Biochemist: The target is 4-carboxymuconolactone decarboxylase.

Target sequence: MEQTRYQRGFDKLSEIDGEAGHNVINNLASICPDLAKFIIEFPFGDIYSREDLDLKSREIATVSALTAMGNCAPQLAVHIHGALNIGCSPKEVTEVILQMAVYAGFPAAINGMLVAKQVFEERGIITP

Starting binder: GPIERALERVMDGLMRAYRRLKRRGPTRVQYRRFFYEAGDALAKFFLAAAKVIRENGGDDEDFRRLFQRVNRASNRLKRLKKRALAELDAELRQ

In silico complex, binder last:
Amino acid sequence: MEQTRYQRGFDKLSEIDGEAGHNVINNLASICPDLAKFIIEFPFGDIYSREDLDLKSREIATVSALTAMGNCAPQLAVHIHGALNIGCSPKEVTEVILQMAVYAGFPAAINGMLVAKQVFEERGIITP
Amino acid sequence: GPIERALERVMDGLMRAYRRLKRRGPTRVQYRRFFYEAGDALAKFFLAAAKVIRENGGDDEDFRRLFQRVNRASNRLKRLKKRALAELDAELRQ
Repeated sequence: MEQTRYQRGFDKLSEIDGEAGHNVINNLASICPDLAKFIIEFPFGDIYSREDLDLKSREIATVSALTAMGNCAPQLAVHIHGALNIGCSPKEVTEVILQMAVYAGFPAAINGMLVAKQVFEERGIITP
Repeated sequence: GPIERALERVMDGLMRAYRRLKRRGPTRVQYRRFFYEAGDALAKFFLAAAKVIRENGGDDEDFRRLFQRVNRASNRLKRLKKRALAELDAELRQ
């Protein structure tokens, strides 16, 4: 059965980002419903729905990019949730963020690691 | 409709599970895990219900309306989580 970009995007956003993604959409819908719609349709409906790269690889790339950019903590948190939902282990997440010290420097990697710590705490994940 | 009744059943089950957890004197980690799993259950409910709407010829507005209903349920859980953690913090200070 054919889906619209919107339906496909909402399904993909729910699969990857889960409740964290739904929270972003809900928070934006009251102030700019078009932004919420564009987030559903283009990143998730168009890009993340392409089959040439699997979702785990896509979330690893996204966590890398948001860590390296810096100043993206809320969206980094959403996508760390997404990485875990898609099957990354907590260790794989911290490894990806640690690697960004090589390319974006220690402040970006430290900030990203602290976001991961917060996400693990929110999920009740215990790490030694 | 049937989707609304199914959401009500999910929420009733989550509330019963919450009350059972609370009676056992849970830790902060146990509360956080419960509320994460509850929110995850609502996200999974949305995905399943959205599939049913699509299969029955629903449009984007039907999806948006479903999401709004699920989001109101999620906000109830978030408020409950905030209250539960605040009560736990107050008990630990006693």

Nothing here is measured; all structures and effects on binding are computed predictions.

In the binder, Leu47 rests against target Asp11, and Asn71 hydrogen-bonds to target Asn26. Leu47Tyr with Asn71Asp would impair recognition of the target. True?

Structural biologist: True, predicted recognition is severely impaired, and the binder cannot be placed reliably. A bulky ring at 47 or a new negative charge at 71 could be responsible, but the two change together. The starting design remains the parent.

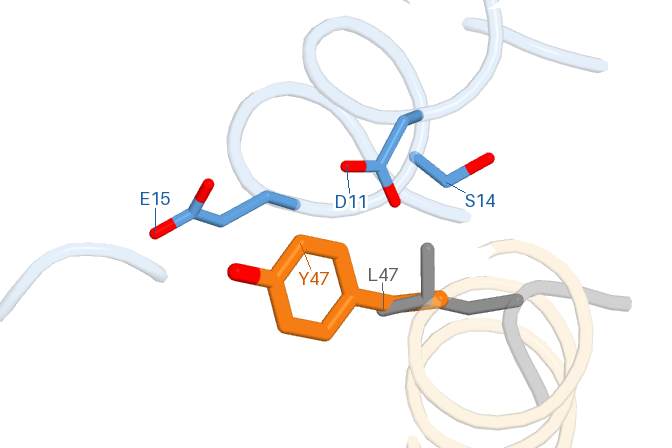
Binder substitution Leu47Tyr with target Asp11, Ser14 and Glu15; close-ups show the old side chain in gray, the new in orange and target residues in blue. The close-ups each come from a single predicted structure, whose polar contacts are dashed; the text follows the consensus of the predictions, so the two can differ.

Biochemist: Binder Lys78 hydrogen-bonds to target Asn23. After Lys78Phe, how well does this variant bind?

Structural biologist: Probably less well than the parent, which we keep. No dependable bound arrangement emerges, so I can only infer that a large, nonpolar ring suits this polar spot poorly.

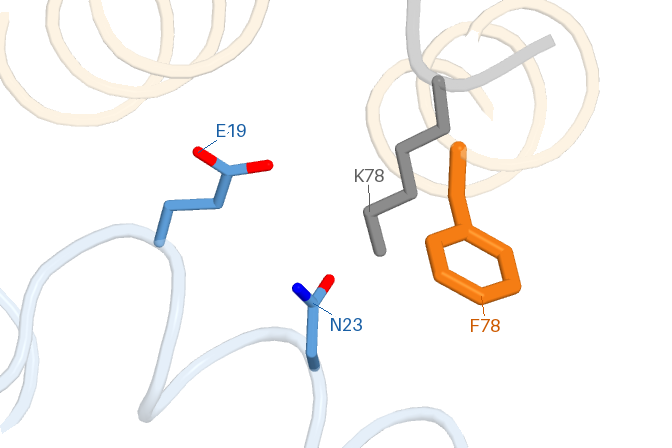
Lys78Phe with target Glu19 and Asn23.

Biochemist: Binder Asn71 lies against target Asn26 as well as hydrogen-bonding to it. Is Asn71Met an upgrade?

Structural biologist: Yes, a large predicted upgrade. Methionine gives up the hydrogen bond and contacts target His22 and Asn26. Elsewhere, binder Arg54 gains a salt bridge to target Asp11, and binder Phe63 meets target Phe10. A longer, flexible, uncharged side chain may fit this space better. This variant becomes the parent.

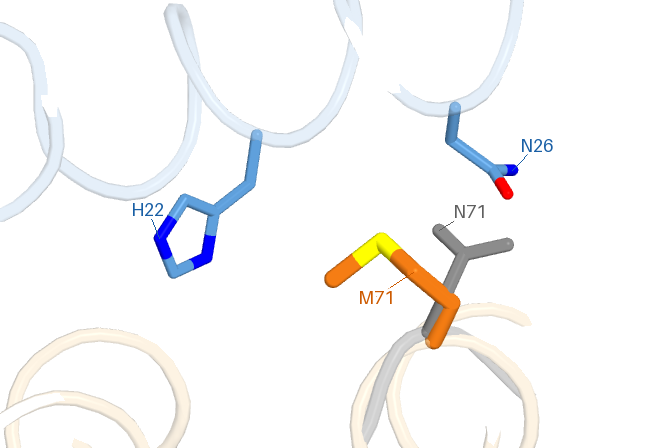
Asn71Met with target His22 and Asn26.

Biochemist: On the binder's second helix, Arg32 grazes target Glu121, Glu122 and Gly124, while Ala43 sits against target Gly18. Arg32Asn with Ala43Val would impair recognition. True?

Structural biologist: Not true; recognition is predicted to improve. Asn32 hydrogen-bonds to the backbone of target Glu121, and Val43 reaches target Ser14, Gly18, Glu19 and His22. Glycine leaves room on a helix surface that valine plausibly fills better than alanine, although either substitution could supply the gain. Both carry forward into the new parent.

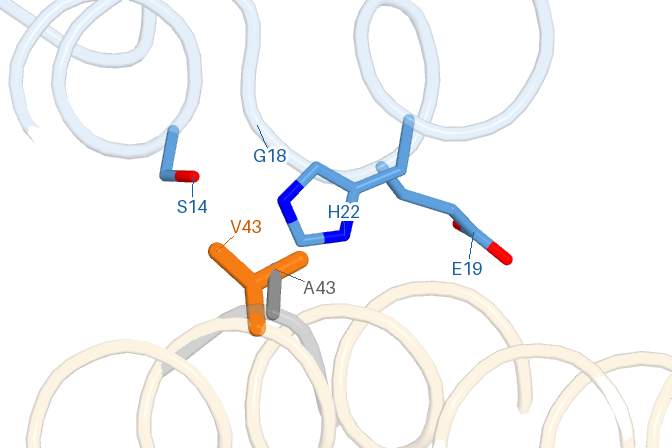
Ala43Val with target Ser14, Gly18, Glu19 and His22.

Biochemist: Binder Phe46 contacts target Phe10 and His22, and binder Phe63 contacts target Gln7 and Phe10. After Phe46Asp and Phe63Ser, how well does it bind?

Structural biologist: Probably far less well, and its position on the target becomes uncertain. Exchanging two rings for small polar groups, one of them charged, likely dismantles the hydrophobic cluster around target Phe10. Neither substitution is kept.

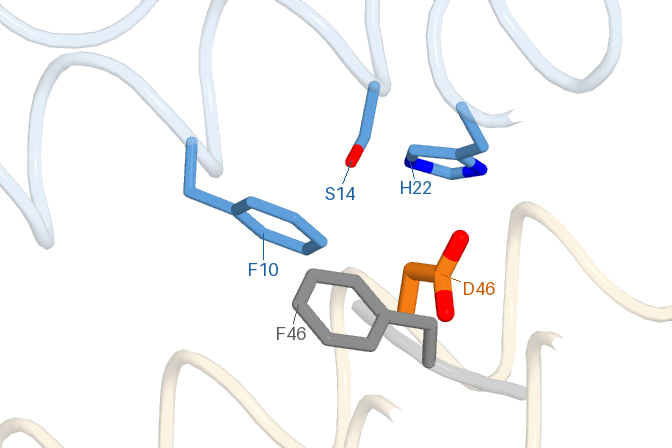
Phe46Asp with target Phe10, Ser14 and His22.

Biochemist: In the current parent, binder Arg54 leans on target Gln3. Is Arg54Gln an upgrade?

Structural biologist: No, more of a sidegrade in the predictions. Glutamine keeps that contact, which suggests that the positive charge is dispensable here. The parent stays.

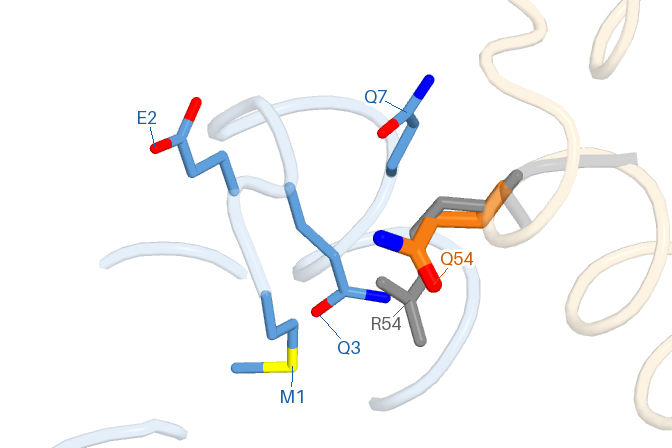
Arg54Gln with target Met1, Glu2, Gln3 and Gln7.

Biochemist: Phe46Ser replaces the binder ring touching target Phe10 and His22, and Arg54Leu replaces the side chain touching target Gln3. Together they would impair recognition. True?

Structural biologist: True, modelled recognition is impaired. Ser46 still meets target Phe10 but loses His22. Leu54 contacts target Met1 and Gln3, and binder Ala50 now touches target Phe10. I suspect these additions cannot make up for the missing ring, though the pair does not isolate that effect. We keep the parent.

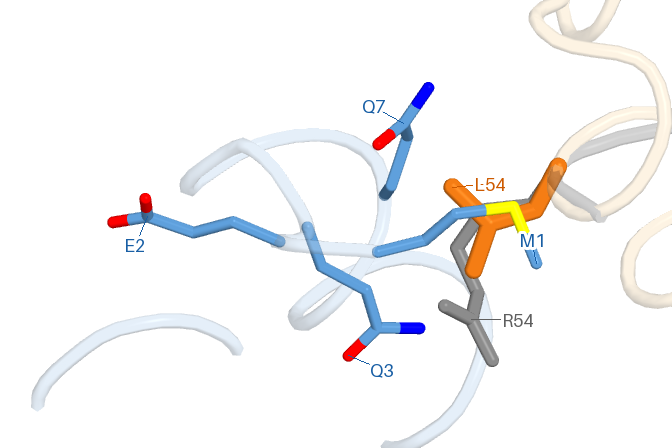
Arg54Leu with target Met1, Glu2, Gln3 and Gln7.

Biochemist: Asp59, in a binder loop, only brushes target Gln7. How well does the Asp59Asn variant bind?

Structural biologist: Probably about as well as the parent, which stays. Asparagine is just as marginal against target Gln7, so removing the charge seems to matter little.

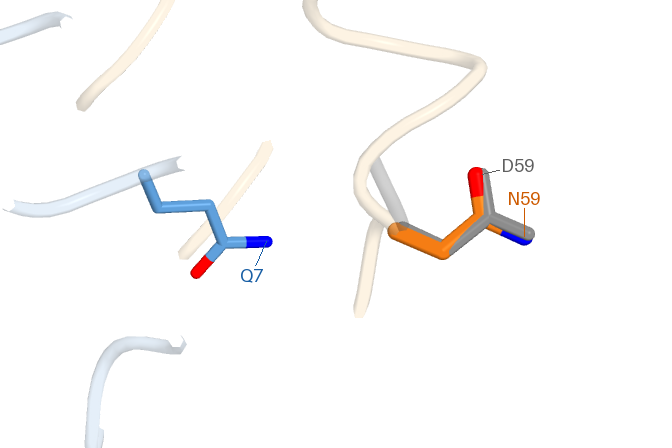
Asp59Asn with target Gln7.

Biochemist: Lys78, on the binder's third helix, has its hydrogen bond to target Asn23. Is Lys78His an upgrade?

Structural biologist: No, a predicted sidegrade, so lysine stays. Histidine makes no lasting contact with the target, implying that the hydrogen bond contributes little. The trouble with phenylalanine may therefore lie in its larger, nonpolar ring.

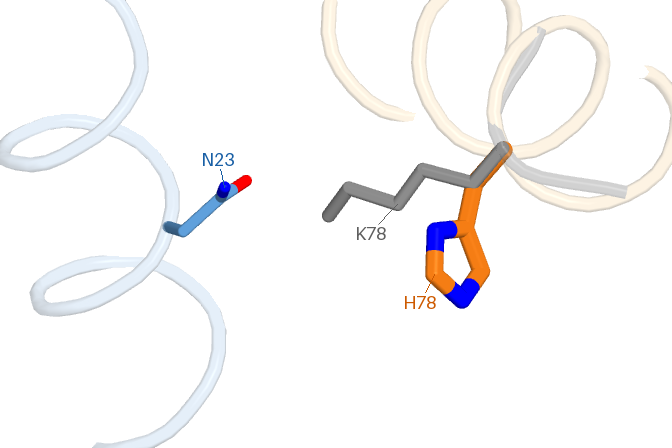
Lys78His with target Asn23.

Biochemist: Binder Val29 lies against target loop residues Gly124 and Ile126, while binder Arg64 scarcely reaches target Tyr6. Val29Gln with Arg64Leu would impair recognition. True?

Structural biologist: Not true; predicted recognition stays steady. Gln29 keeps both contacts and adds a hydrogen bond to the backbone of target Gly124, while Leu64 only skims target Tyr6. The new bond may simply replace one with water, yielding little overall. The parent is unchanged.

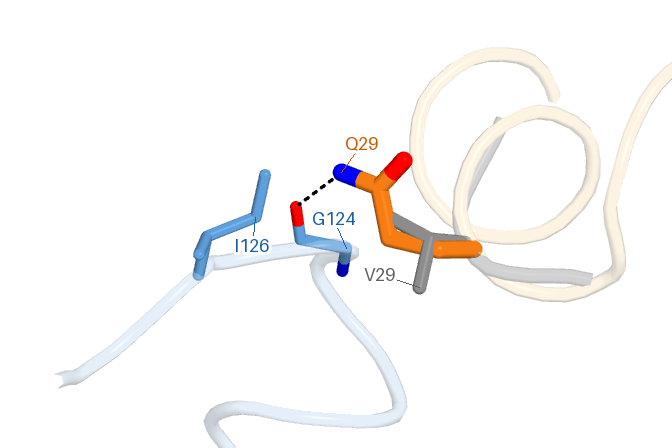
Val29Gln with target Gly124 and Ile126.

Biochemist: Binder Val43 nestles among target Ser14, Gly18, Glu19 and His22. Binder Phe67 spans target Phe10, His22, Ile25 and Asn26. After Val43His and Phe67Val, how well does it bind?

Structural biologist: Probably far less well, with no trustworthy complex to inspect. Histidine may crowd the space over target Gly18, and valine may leave a gap where the ring sits in the parent. I cannot separate those effects, and neither substitution carries forward.

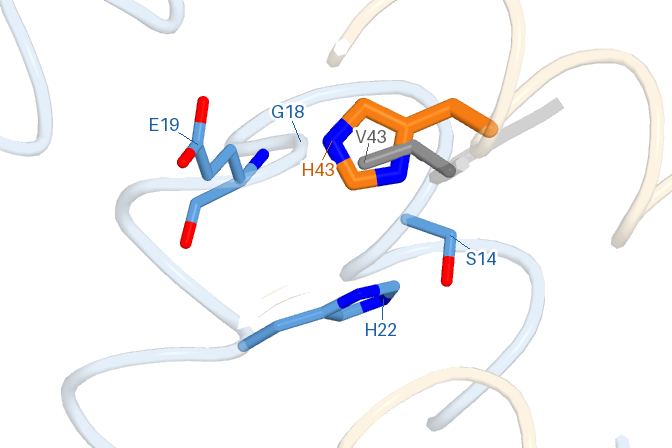
Val43His with target Ser14, Gly18, Glu19 and His22.

Biochemist: Binder Arg64 makes only glancing contact with target Tyr6. Is Arg64Val an upgrade?

Structural biologist: No, the prediction is closer to a sidegrade. Valine does settle against target Tyr6, but this small contact apparently adds little. The parent keeps arginine.

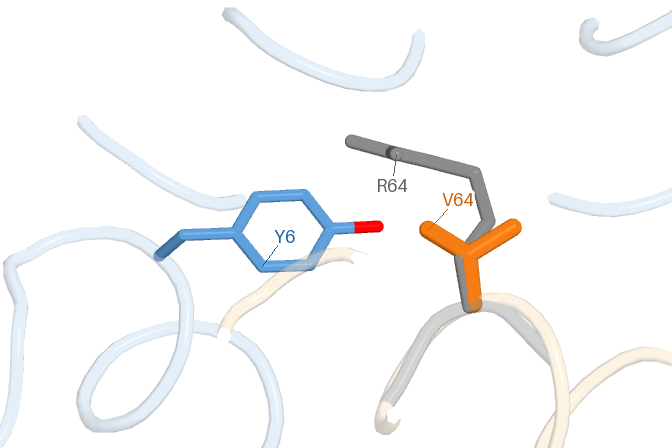
Arg64Val with target Tyr6.

Biochemist: Binder Phe46 touches target Phe10 and His22, and its neighbour Leu47 touches target Asp11 and Ser14. Phe46Leu with Leu47Lys would impair recognition. True?

Structural biologist: True, recognition is expected to suffer. Leu46 retains only target Phe10, and Lys47 finds no stable partner, despite being opposite in charge to target Asp11. Binder Val43 also loses target Ser14, and binder Asp60 no longer rests against target Thr4. The pair seems to loosen the surrounding fit, so the parent stays.

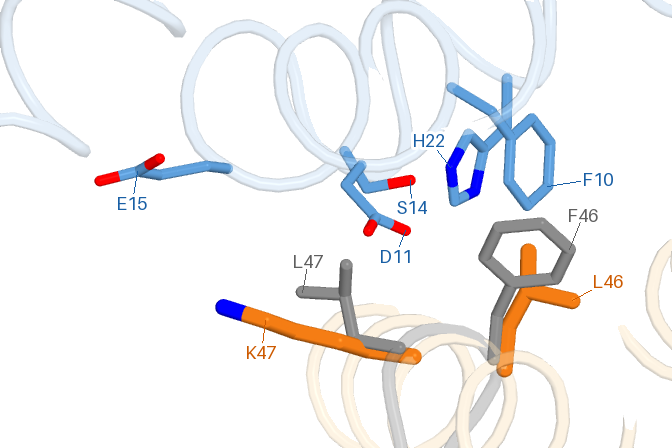
Phe46Leu and Leu47Lys with target Phe10, Asp11, Ser14, Glu15 and His22.

Biochemist: Take Phe46Leu alone, replacing that same ring against target Phe10 and His22. How well does this variant bind?

Structural biologist: Probably less well than the parent. Leucine touches both residues, but binder Asp60 loses its hydrogen bond and packing with target Thr4. Binder Arg54 shifts from target Gln3 to Gln7, and binder Ser74 gains a hydrogen bond to target Glu19. I infer that a flat aromatic side chain seats the binder against the two target rings better than a branched one. Phe46 stays.

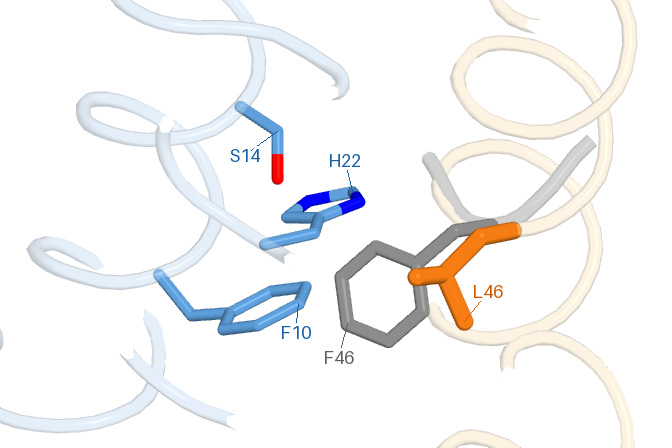
Phe46Leu with target Phe10, Ser14 and His22.

Biochemist: Return to binder Arg64, at the fringe of target Tyr6. Is Arg64Ile an upgrade?

Structural biologist: No, a computed sidegrade, leaving the parent in place. Like valine, isoleucine lies against target Tyr6, again suggesting that hydrophobic contact here earns little.

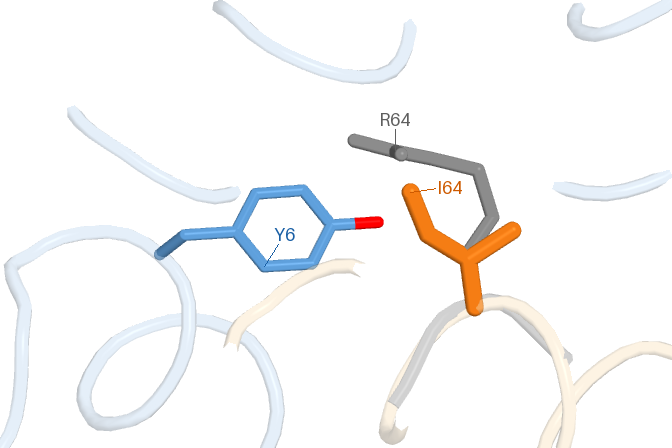
Arg64Ile with target Tyr6.

Biochemist: Binder Met71 contacts target His22 and Asn26. Met71Gln would impair recognition. True?

Structural biologist: Not true; modelled recognition holds steady, although glutamine contacts only target Asn26. It resembles methionine in length and flexibility, so reach may matter more than hydrophobicity or touching target His22. The parent retains Met71.

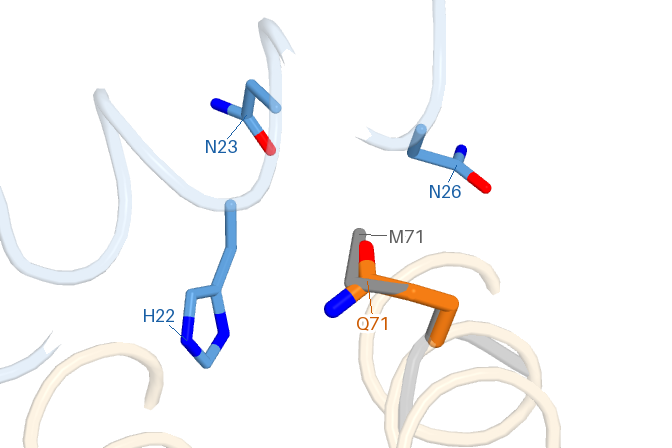
Met71Gln with target His22, Asn23 and Asn26.

Biochemist: Which design ranks best overall?

Structural biologist: The parent carrying Arg32Asn, Ala43Val and Asn71Met. It ranks far above the starting design in the predictions, and its interface is modelled with confidence.

Its sequence: GPIERALERVMDGLMRAYRRLKRRGPTRVQYNRFFYEAGDALVKFFLAAAKVIRENGGDDEDFRRLFQRVMRASNRLKRLKKRALAELDAELRQ

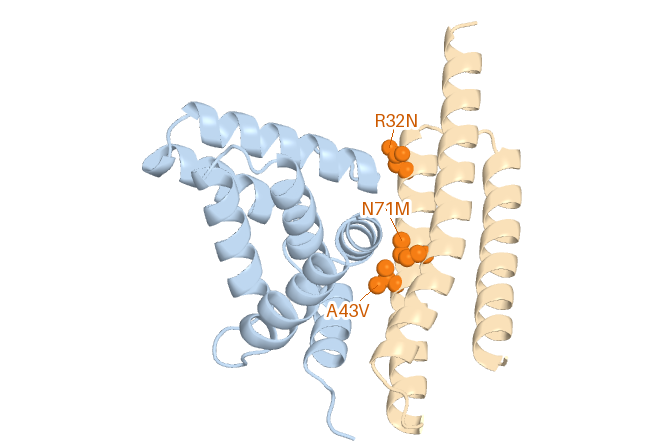
The whole final complex, with the target in pale blue, the binder in pale orange and side chains that differ from the start as orange spheres.

Biochemist: What does this target want from a binder?

Structural biologist: The predictions favor an aromatic cluster of binder Phe46, Phe63 and Phe67 around target Phe10, extending to His22. The case is clearest for Phe46, where even leucine falls short; the other two change only in pairs. Beside that cluster, they favor a long, uncharged side chain at binder position 71, either methionine or glutamine. Compact Val43 over target Gly18 and Asn32 at the backbone of target Glu121 are favored as a pair.

Other modelled contacts flank this centre. Binder Asp60 hydrogen-bonds to target Thr4 and Gln7, binder Tyr36 to target Asn85 and Arg123, and binder Arg33 to the backbone of target Gly124, though no variant substitutes these three. Binder positions 29, 54, 59 and 64 tolerate some change without benefit, so an extra contact need not improve predicted binding.

The predictions argue against shrinking the binder's central rings or placing phenylalanine at 78. With less certainty, because the evidence comes from paired substitutions, they also disfavor histidine at 43, tyrosine or lysine in place of Leu47, and aspartate at 71.